Researcher: An arginine on a strand, with other arginines nearby, marks this site on sarcosine oxidase subunit gamma from Sphingomonadales.

The target sequence, possibly a single domain, is: MCDVPAETAPASSLPRSRPLDGEAPRRIGAWQLAPRPHQRIRLARSRDPLAIPGALYRGPGELLLLAHDAEIPAAAQLHDMSAAFCCVDLTGPDPLAAIGLGNLEPLAPGDSLTTRLADIRVTLCGTSDGLLLITESHSADWLWNWLLARLAVA

The starting minibinder is: RRRRRRRRRRIKRILKRRFRRHARRNKRYIRRIRDEEDREEAEDLFDFGIDLFEDAAEEDNLEDIQYYVQEMKEDRRYIRFILREDRERRRQ

The two are predicted to dock like this:
């Protein structure tokens, strides 16, 4: 699902100035780190456990949706939270090891994990070329710089 | 055993106080949203967050209580974004 062509968030869902505005893709060795601007992200909240194909687990009662084609159960409450999150694409080999998570099983395309990376919450999703990293917008600049530093010594 | 129960009760009490504080702040921001659709969006998020917290508290699920306290705090960022966009539209 995170390899599904990114659904672009409507301009009305995004502030004019966002974290990582103006950041170009950066190449570090065998890896490339690039912002994924304009990714539409919806938060699905539910009192009961939900399974939505392609959804990314965030925490109890909370899933992130990147694609608009998933069927959404009526019990789930949806919010367009595109402004609350920022996405970064890491392209290259063995991406979990590259960012210090080599002890984890690889994430196949579409598989996801929410964890803490350098003390911030990050949702990771396997892509065909590497890894999609999703974090809250207020943490995005810090995560970006942390990743650049981590890849430089990987 | 007795120390663990006392510590657990104290932590739960602290978390409930923090949740209520965040909820009161969020409610104040929501009331400032003039556009009906925007306010309803923020109210839906807020009310559902209350429901999730109350479910976790009723189940005495301390981990989920902590999670929903943090989520009520983070929801404030989204509510403030809605409020800012609402204000900008009125200035045009």
């Amino acid at each position: 699902m995170c390899d599904v062509p990114a659904e672009t968030a409507p301009a009305s869902s995004l502030p004019r100035s966002r974290p990582l505005d103006g950041e170009a893709p950066r190449r570090i060795g065998a890896w490339q780190l690039a912002p994924r601007p304009h990714q539409r992200i919806r938060l699905a909240r539910s009192r009961d456990p939900l399974a939505i194909p392609g959804a990314l687990y965030r925490g109890p009662g909370e899933l992130l949706l990147l694609a608009h084609d998933a069927e959404i159960p009526a019990a789930a409450q949806l919010h367009d939270m595109s402004a609350a999150f920022c996405c970064v694409d890491l392209t290259g080999p063995d991406p979990l090891a590259a960012i210090g998570l080599g002890n984890l099983e690889p994430l196949a395309p579409g598989d996801s994990l929410t964890t803490r990376l350098a003390d911030i919450r990050v949702t990771l999703c396997g892509t065909s070329d590497g890894l999609l990293l999703i974090t809250e917008s207020h943490s995005a600049d810090w995560l970006w710089n942390w990743l650049l530093a981590r890849l430089a010594v990987a | 055993r007795r120390r663990r129960r006392r510590r657990r009760r104290r932590i739960k009490r602290i978390l409930k106080r923090r949740f209520r504080r965040h909820a009161r702040r969020n409610k104040r921001y929501i009331r400032r949203i003039r556009d009906e659709e925007d306010r309803e969006e923020a109210e839906d998020l807020f009310d559902f967050g209350i429901d999730l917290f109350e479910d976790a508290a009723e189940e005495d699920n301390l981990e989920d209580i902590q999670y929903y306290v943090q989520e009520m705090k983070e929801d404030r960022r989204y509510i403030r974004f809605i409020l800012r966009e609402d204000r900008e539209r009125r200035r045009q």

How do they meet?

Modeller: That residue, target Arg45, touches both the binder's second and third helices. All structures and outcomes here are predictions, with no affinity measurements behind them.

Researcher: The first round changes the binder by Glu41Leu+Leu52Met+Glu74Gln. How does it fare?

Modeller: It ranks far worse than the start. On helix two, Leu41 loses glutamate's hydrogen bond to target His79, while Met52 still rests against target Arg47. On helix three, Gln74 removes a like-charge pairing with target Glu136 but hardly reaches it. No single change can be blamed.

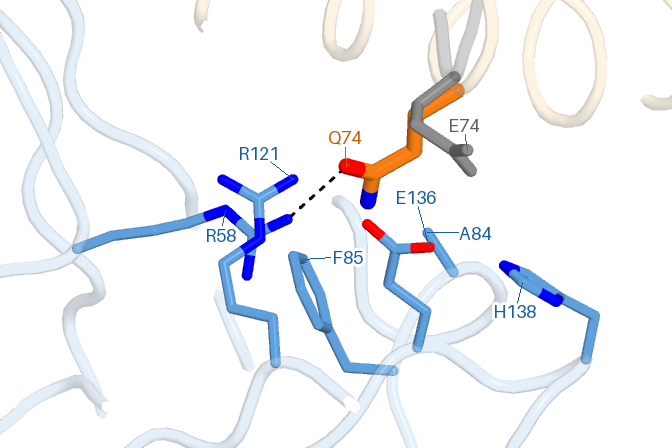
Glu74Gln near target Arg121 and Glu136, with the old side chain gray, the new one orange and target residues blue. Here and below, any dashes link polar atoms that lie close in one sampled model; a bond that most other predictions lack is treated as absent in the text.

Researcher: What about Glu41Leu+Asp64Phe?

Modeller: Far worse again. The original Glu41 hydrogen-bonds to target His79, and Asp64, on helix three, lies against target Pro60. Hydrophobic replacements may suit these spots poorly, but the variant cannot be placed reliably.

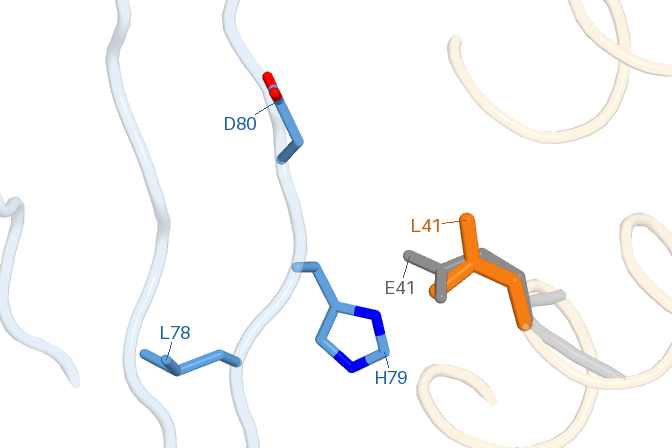
Glu41Leu near target His79, overlaid on the earlier design's pose.

Researcher: And Asp44Ser+Asp55Gln, both on helix two?

Modeller: That ranks worse. Ser44 still hydrogen-bonds to target Gln77, while Gln55 trades a salt bridge with target Arg47 for hydrogen bonds. Binder Phe48 and Asp51 also stop packing against that arginine, which may prefer a charged partner.

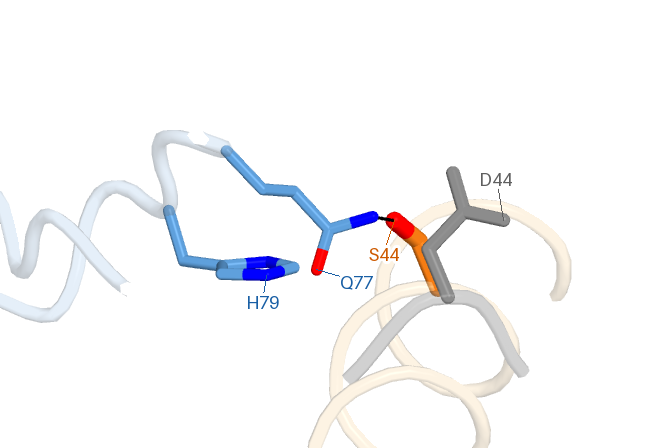
Asp44Ser beside target Gln77 and His79.

Researcher: How does Tyr68Val+Asp75Glu do on helix three?

Modeller: It ranks far worse, so the start remains the current lead. There, Tyr68 covers target Pro60 and hydrogen-bonds to its backbone, and Asp75 pairs with target Arg45. Valine lacks the hydroxyl and glutamate is longer than aspartate, so either could matter, but the new arrangement is uncertain.

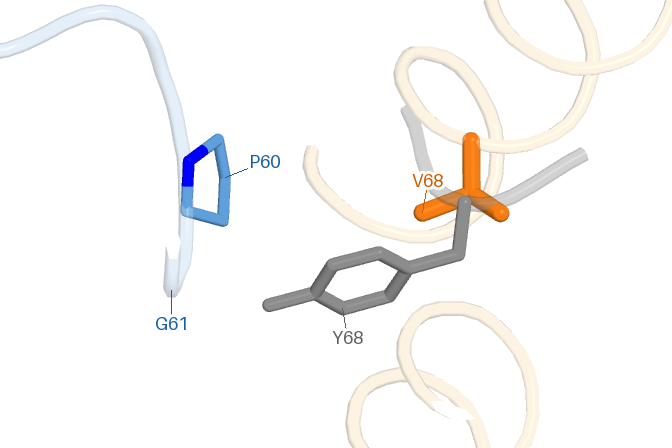
Tyr68Val beside target Pro60 and Gly61.

Researcher: What comes of Phe48Leu+Glu71Arg+Arg84Tyr?

Modeller: This ranks better and becomes the current lead. Leu48 keeps phenylalanine's contacts with target Arg45, Arg47 and Gln77, dropping Ser46. On helix three, Arg71 gives up salt bridges to target Arg45, Arg58 and Arg121 for one with Glu136, and Tyr84 makes no lasting contact. With Arg71 now near positive charges, the contacts don't readily explain the gain.

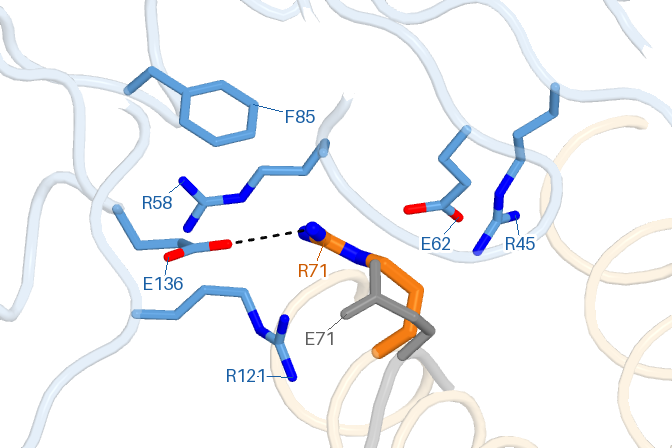
Glu71Arg among target Arg45, Arg58, Arg121 and Glu136.

Researcher: On that design, what does Leu48Lys do?

Modeller: The ranking is far worse. No dependable pose emerges, but leucine lies against target Arg45 and Arg47, where lysine's positive charge would probably be repelled.

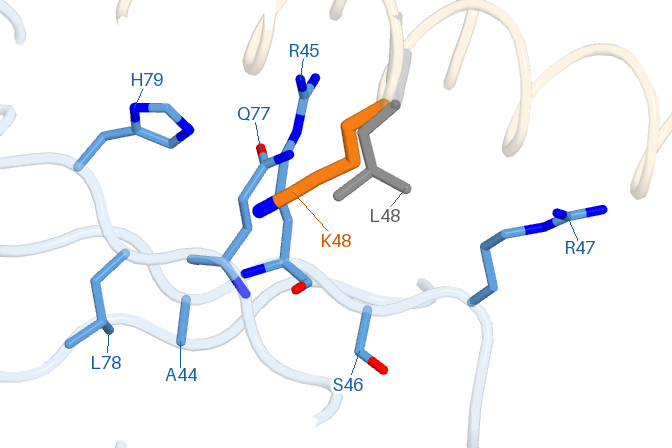
Leu48Lys near target Arg45, Arg47 and Gln77, overlaid on the earlier design's pose.

Researcher: And Tyr67Trp, on helix three?

Modeller: It too ranks far worse. Tyrosine lies across target Gly59, Pro60, Glu62 and Arg121, hydrogen-bonding to Glu62. The larger ring may not fit among its present neighbours, though its placement is too uncertain to tell.

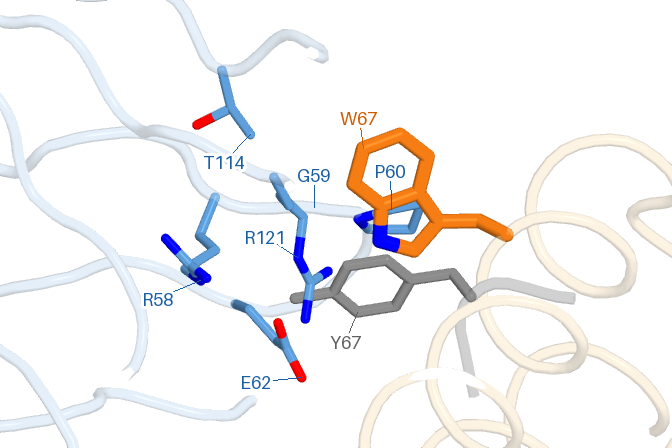
Tyr67Trp near target Pro60, Glu62 and Arg121.

Researcher: What happens with Gln70Glu+Arg71Asp?

Modeller: The pair ranks better and is carried forward. Asp71 forms salt bridges with target Arg45 and Arg121, replacing arginine's bridge to Glu136. Position 70, previously without steady contact, just brushes target Arg121, which also gains binder Glu74 as a partner. Better charge matching is a plausible reason, although Asp71 sits near target Glu62.

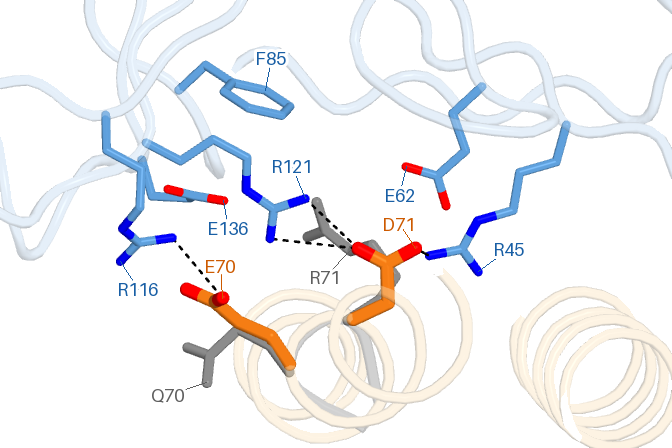
Gln70Glu+Arg71Asp among target Arg45, Glu62, Arg116 and Arg121.

Researcher: How about Ile14Arg+Leu48Phe+Glu63Asp?

Modeller: Worse than the current lead. Binder positions 14, on helix one, and 63, on helix three, have no steady target contact before or after. Phe48 regains target Ser46, but binder Asp51 loses its salt bridge to target Arg47. That loss may contribute, as might effects within the binder.

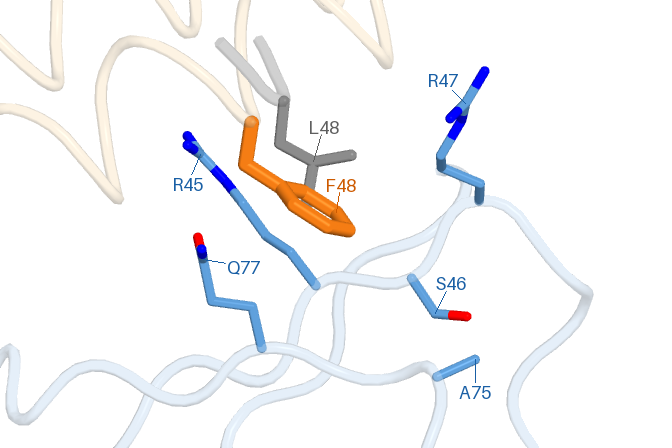
Leu48Phe beside target Arg45, Ser46 and Arg47.

Researcher: And Tyr67Phe?

Modeller: It ranks about the same, so tyrosine stays. Phenylalanine loses the hydrogen bonds to target Glu62 and Arg121 but keeps the packing and adds Arg58, which also pairs with binder Asp71. The ring seems to matter more than the hydroxyl.

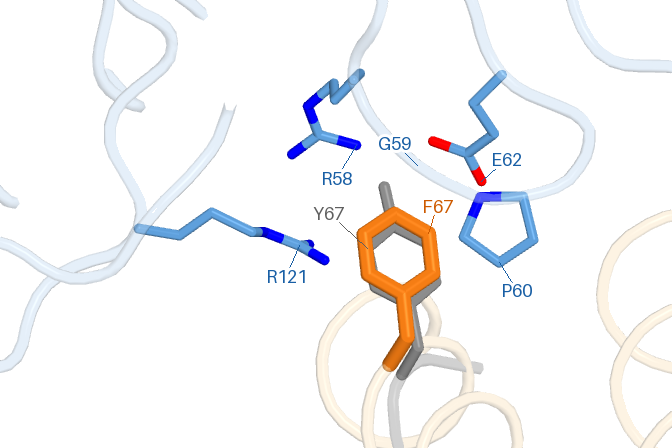
Tyr67Phe near target Arg58, Glu62 and Arg121.

Researcher: What does Tyr67Trp do in the current lead?

Modeller: Here it ranks better and is kept. Tryptophan extends tyrosine's footprint to target Arg58 and Thr114, with a hydrogen bond to Glu62 and a backbone hydrogen bond with Arg121. Binder Glu70 also gains a salt bridge to target Arg121. Only Gln70Glu+Arg71Asp separates this from the earlier tryptophan variant, so those neighbours apparently let the large ring settle.

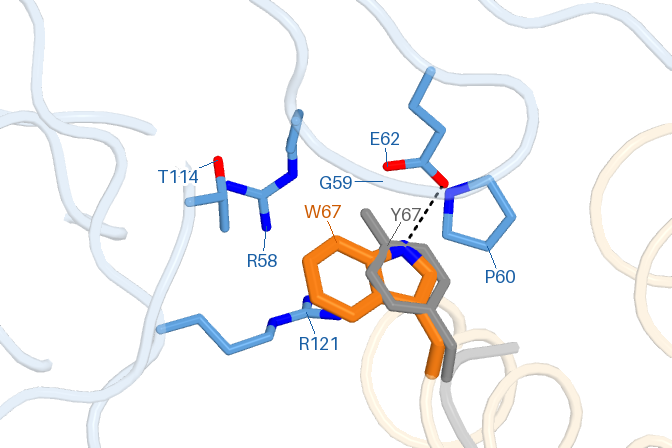
Tyr67Trp among target Arg58, Glu62, Thr114 and Arg121.

Researcher: What about Leu45Arg+Glu74Asp?

Modeller: That ranks far worse, with no trustworthy pose. Binder Leu45, on helix two, touches target His79 and Met81, and arginine would bring positive charge near target Arg45. Repulsion is plausible, but shortening Glu74, which lies against target Glu136, could also contribute.

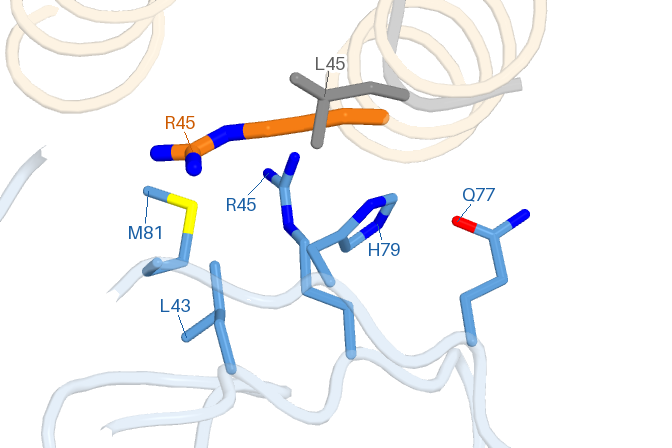
Leu45Arg near target Arg45, His79 and Met81.

Researcher: And Glu41Arg+Leu48Tyr+Asp71Ser?

Modeller: The result is far worse. Arg41 loses the hydrogen bond to target His79. Tyr48 reaches the backbone of target Ala75 but leaves Arg47. Ser71 hydrogen-bonds to target Glu62 and Arg121 in place of salt bridges to Arg45 and Arg121. Removing acids probably costs something on so positive a surface.

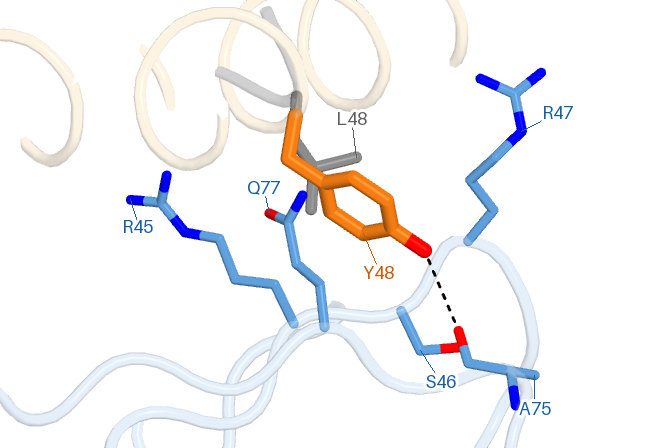
Leu48Tyr near target Arg47, Ala75 and Gln77.

Researcher: How does Trp67Tyr+Glu74Met compare?

Modeller: About level, so the current lead stands. Tyr67 gives up target Thr114 but hydrogen-bonds to Arg58. Met74 removes the like charge beside target Glu136 and adds contact with Arg58 and Phe85. Since tyrosine alone ranks below tryptophan in this setting, methionine may be compensating.

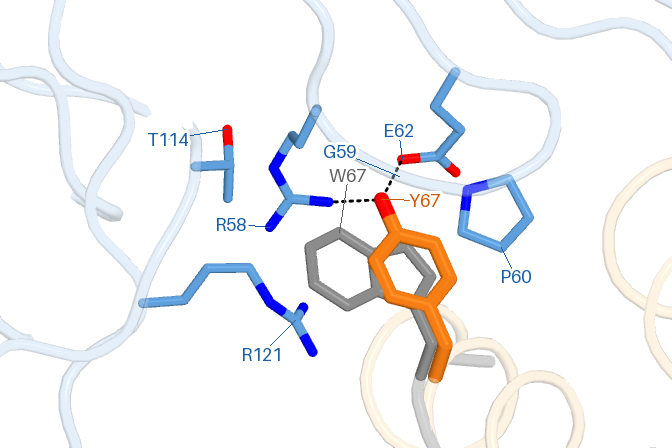
Trp67Tyr among target Arg58, Glu62 and Thr114.

Researcher: What of Asp44Met+Leu52Phe?

Modeller: It ranks far worse. In the current lead, Asp44 has a backbone hydrogen bond with target Gln77, and Leu52 leans on target Arg47. Bulkier side chains might unseat helix two, but without a reliable structure the cause stays open.

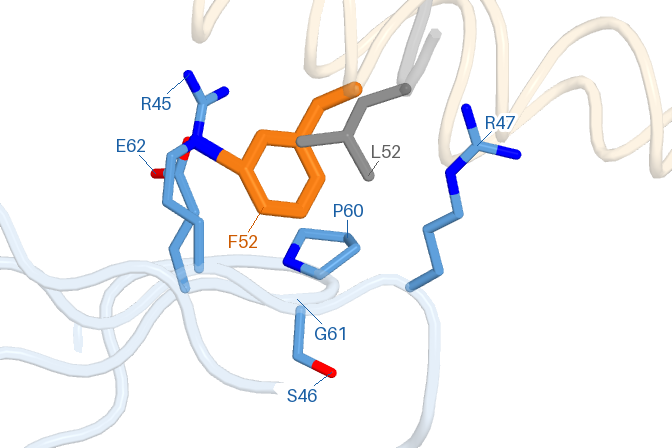
Leu52Phe near target Arg45, Arg47 and Pro60.

Researcher: And Leu45Tyr+Glu74Gln+Phe81Gln?

Modeller: This round ranks worse. Tyr45 adds contact with target Leu43 and Arg45, and Gln74 stays against target Glu136. On helix three, however, Gln81 only grazes target Pro15, whereas phenylalanine covers Ser13, Leu14, Pro15 and Ala83. Binder Tyr78 also lets go of target Asp80. These losses may outweigh the added packing.

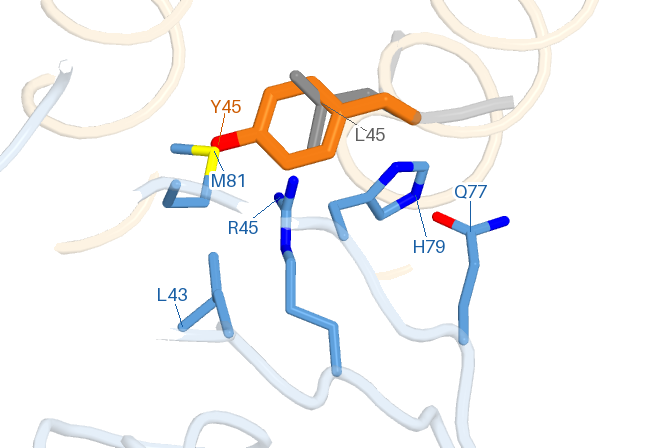
Leu45Tyr near target Leu43, Arg45, His79 and Met81.

Researcher: What does Leu45Phe do alone?

Modeller: The ranking is essentially unchanged, and leucine stays. Phenylalanine keeps target His79 and Met81 and adds Arg45, but binder Asp71 and Tyr78 lose packing against target Arg45 and Asp80 respectively, perhaps cancelling the gain.

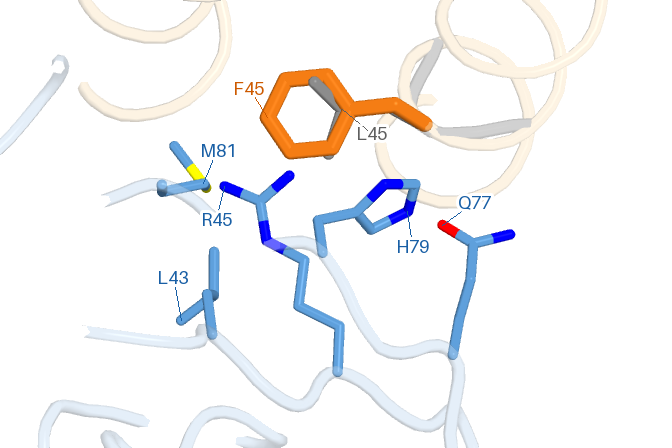
Leu45Phe near target Arg45, His79 and Met81.

Researcher: Which design is best overall?

Modeller: The one carrying Phe48Leu+Tyr67Trp+Gln70Glu+Glu71Asp+Arg84Tyr. It ranks far better than the start, and its interface is confidently predicted.

Its sequence is: RRRRRRRRRRIKRILKRRFRRHARRNKRYIRRIRDEEDREEAEDLFDLGIDLFEDAAEEDNLEDIQWYVEDMKEDRRYIRFILYEDRERRRQ

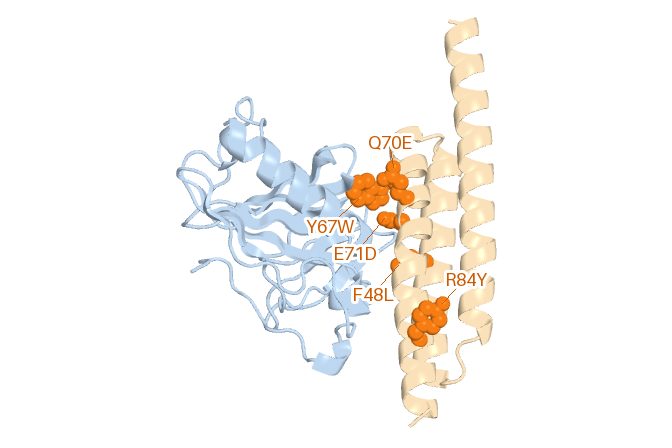
The final complex, with the target pale blue, the binder pale orange and side chains that differ from the start as orange spheres.

Researcher: So what does this target want from a binder?

Modeller: The predictions favor acids facing its arginines: binder Asp51 and Asp55 at target Arg47, Asp71 and Asp75 at target Arg45, Glu70 at target Arg116 and Arg121, and Glu88 at target Arg16. They favor an aromatic ring at binder position 67, with tryptophan best once Glu70 and Asp71 accompany it. Leucine suits position 48, and leucine or phenylalanine suits 45.

They also favor keeping binder Glu41 on target His79, Tyr68 on target Pro60, Tyr78 on target Asp80 and Phe81 on the patch around target Pro15, though none is tested alone. They disfavor lysine at binder position 48 and, on the weaker evidence of combined changes, arginine at 41 or 45, extra bulk at 44 and 52, and neutral replacements for the acids at 55 and 71.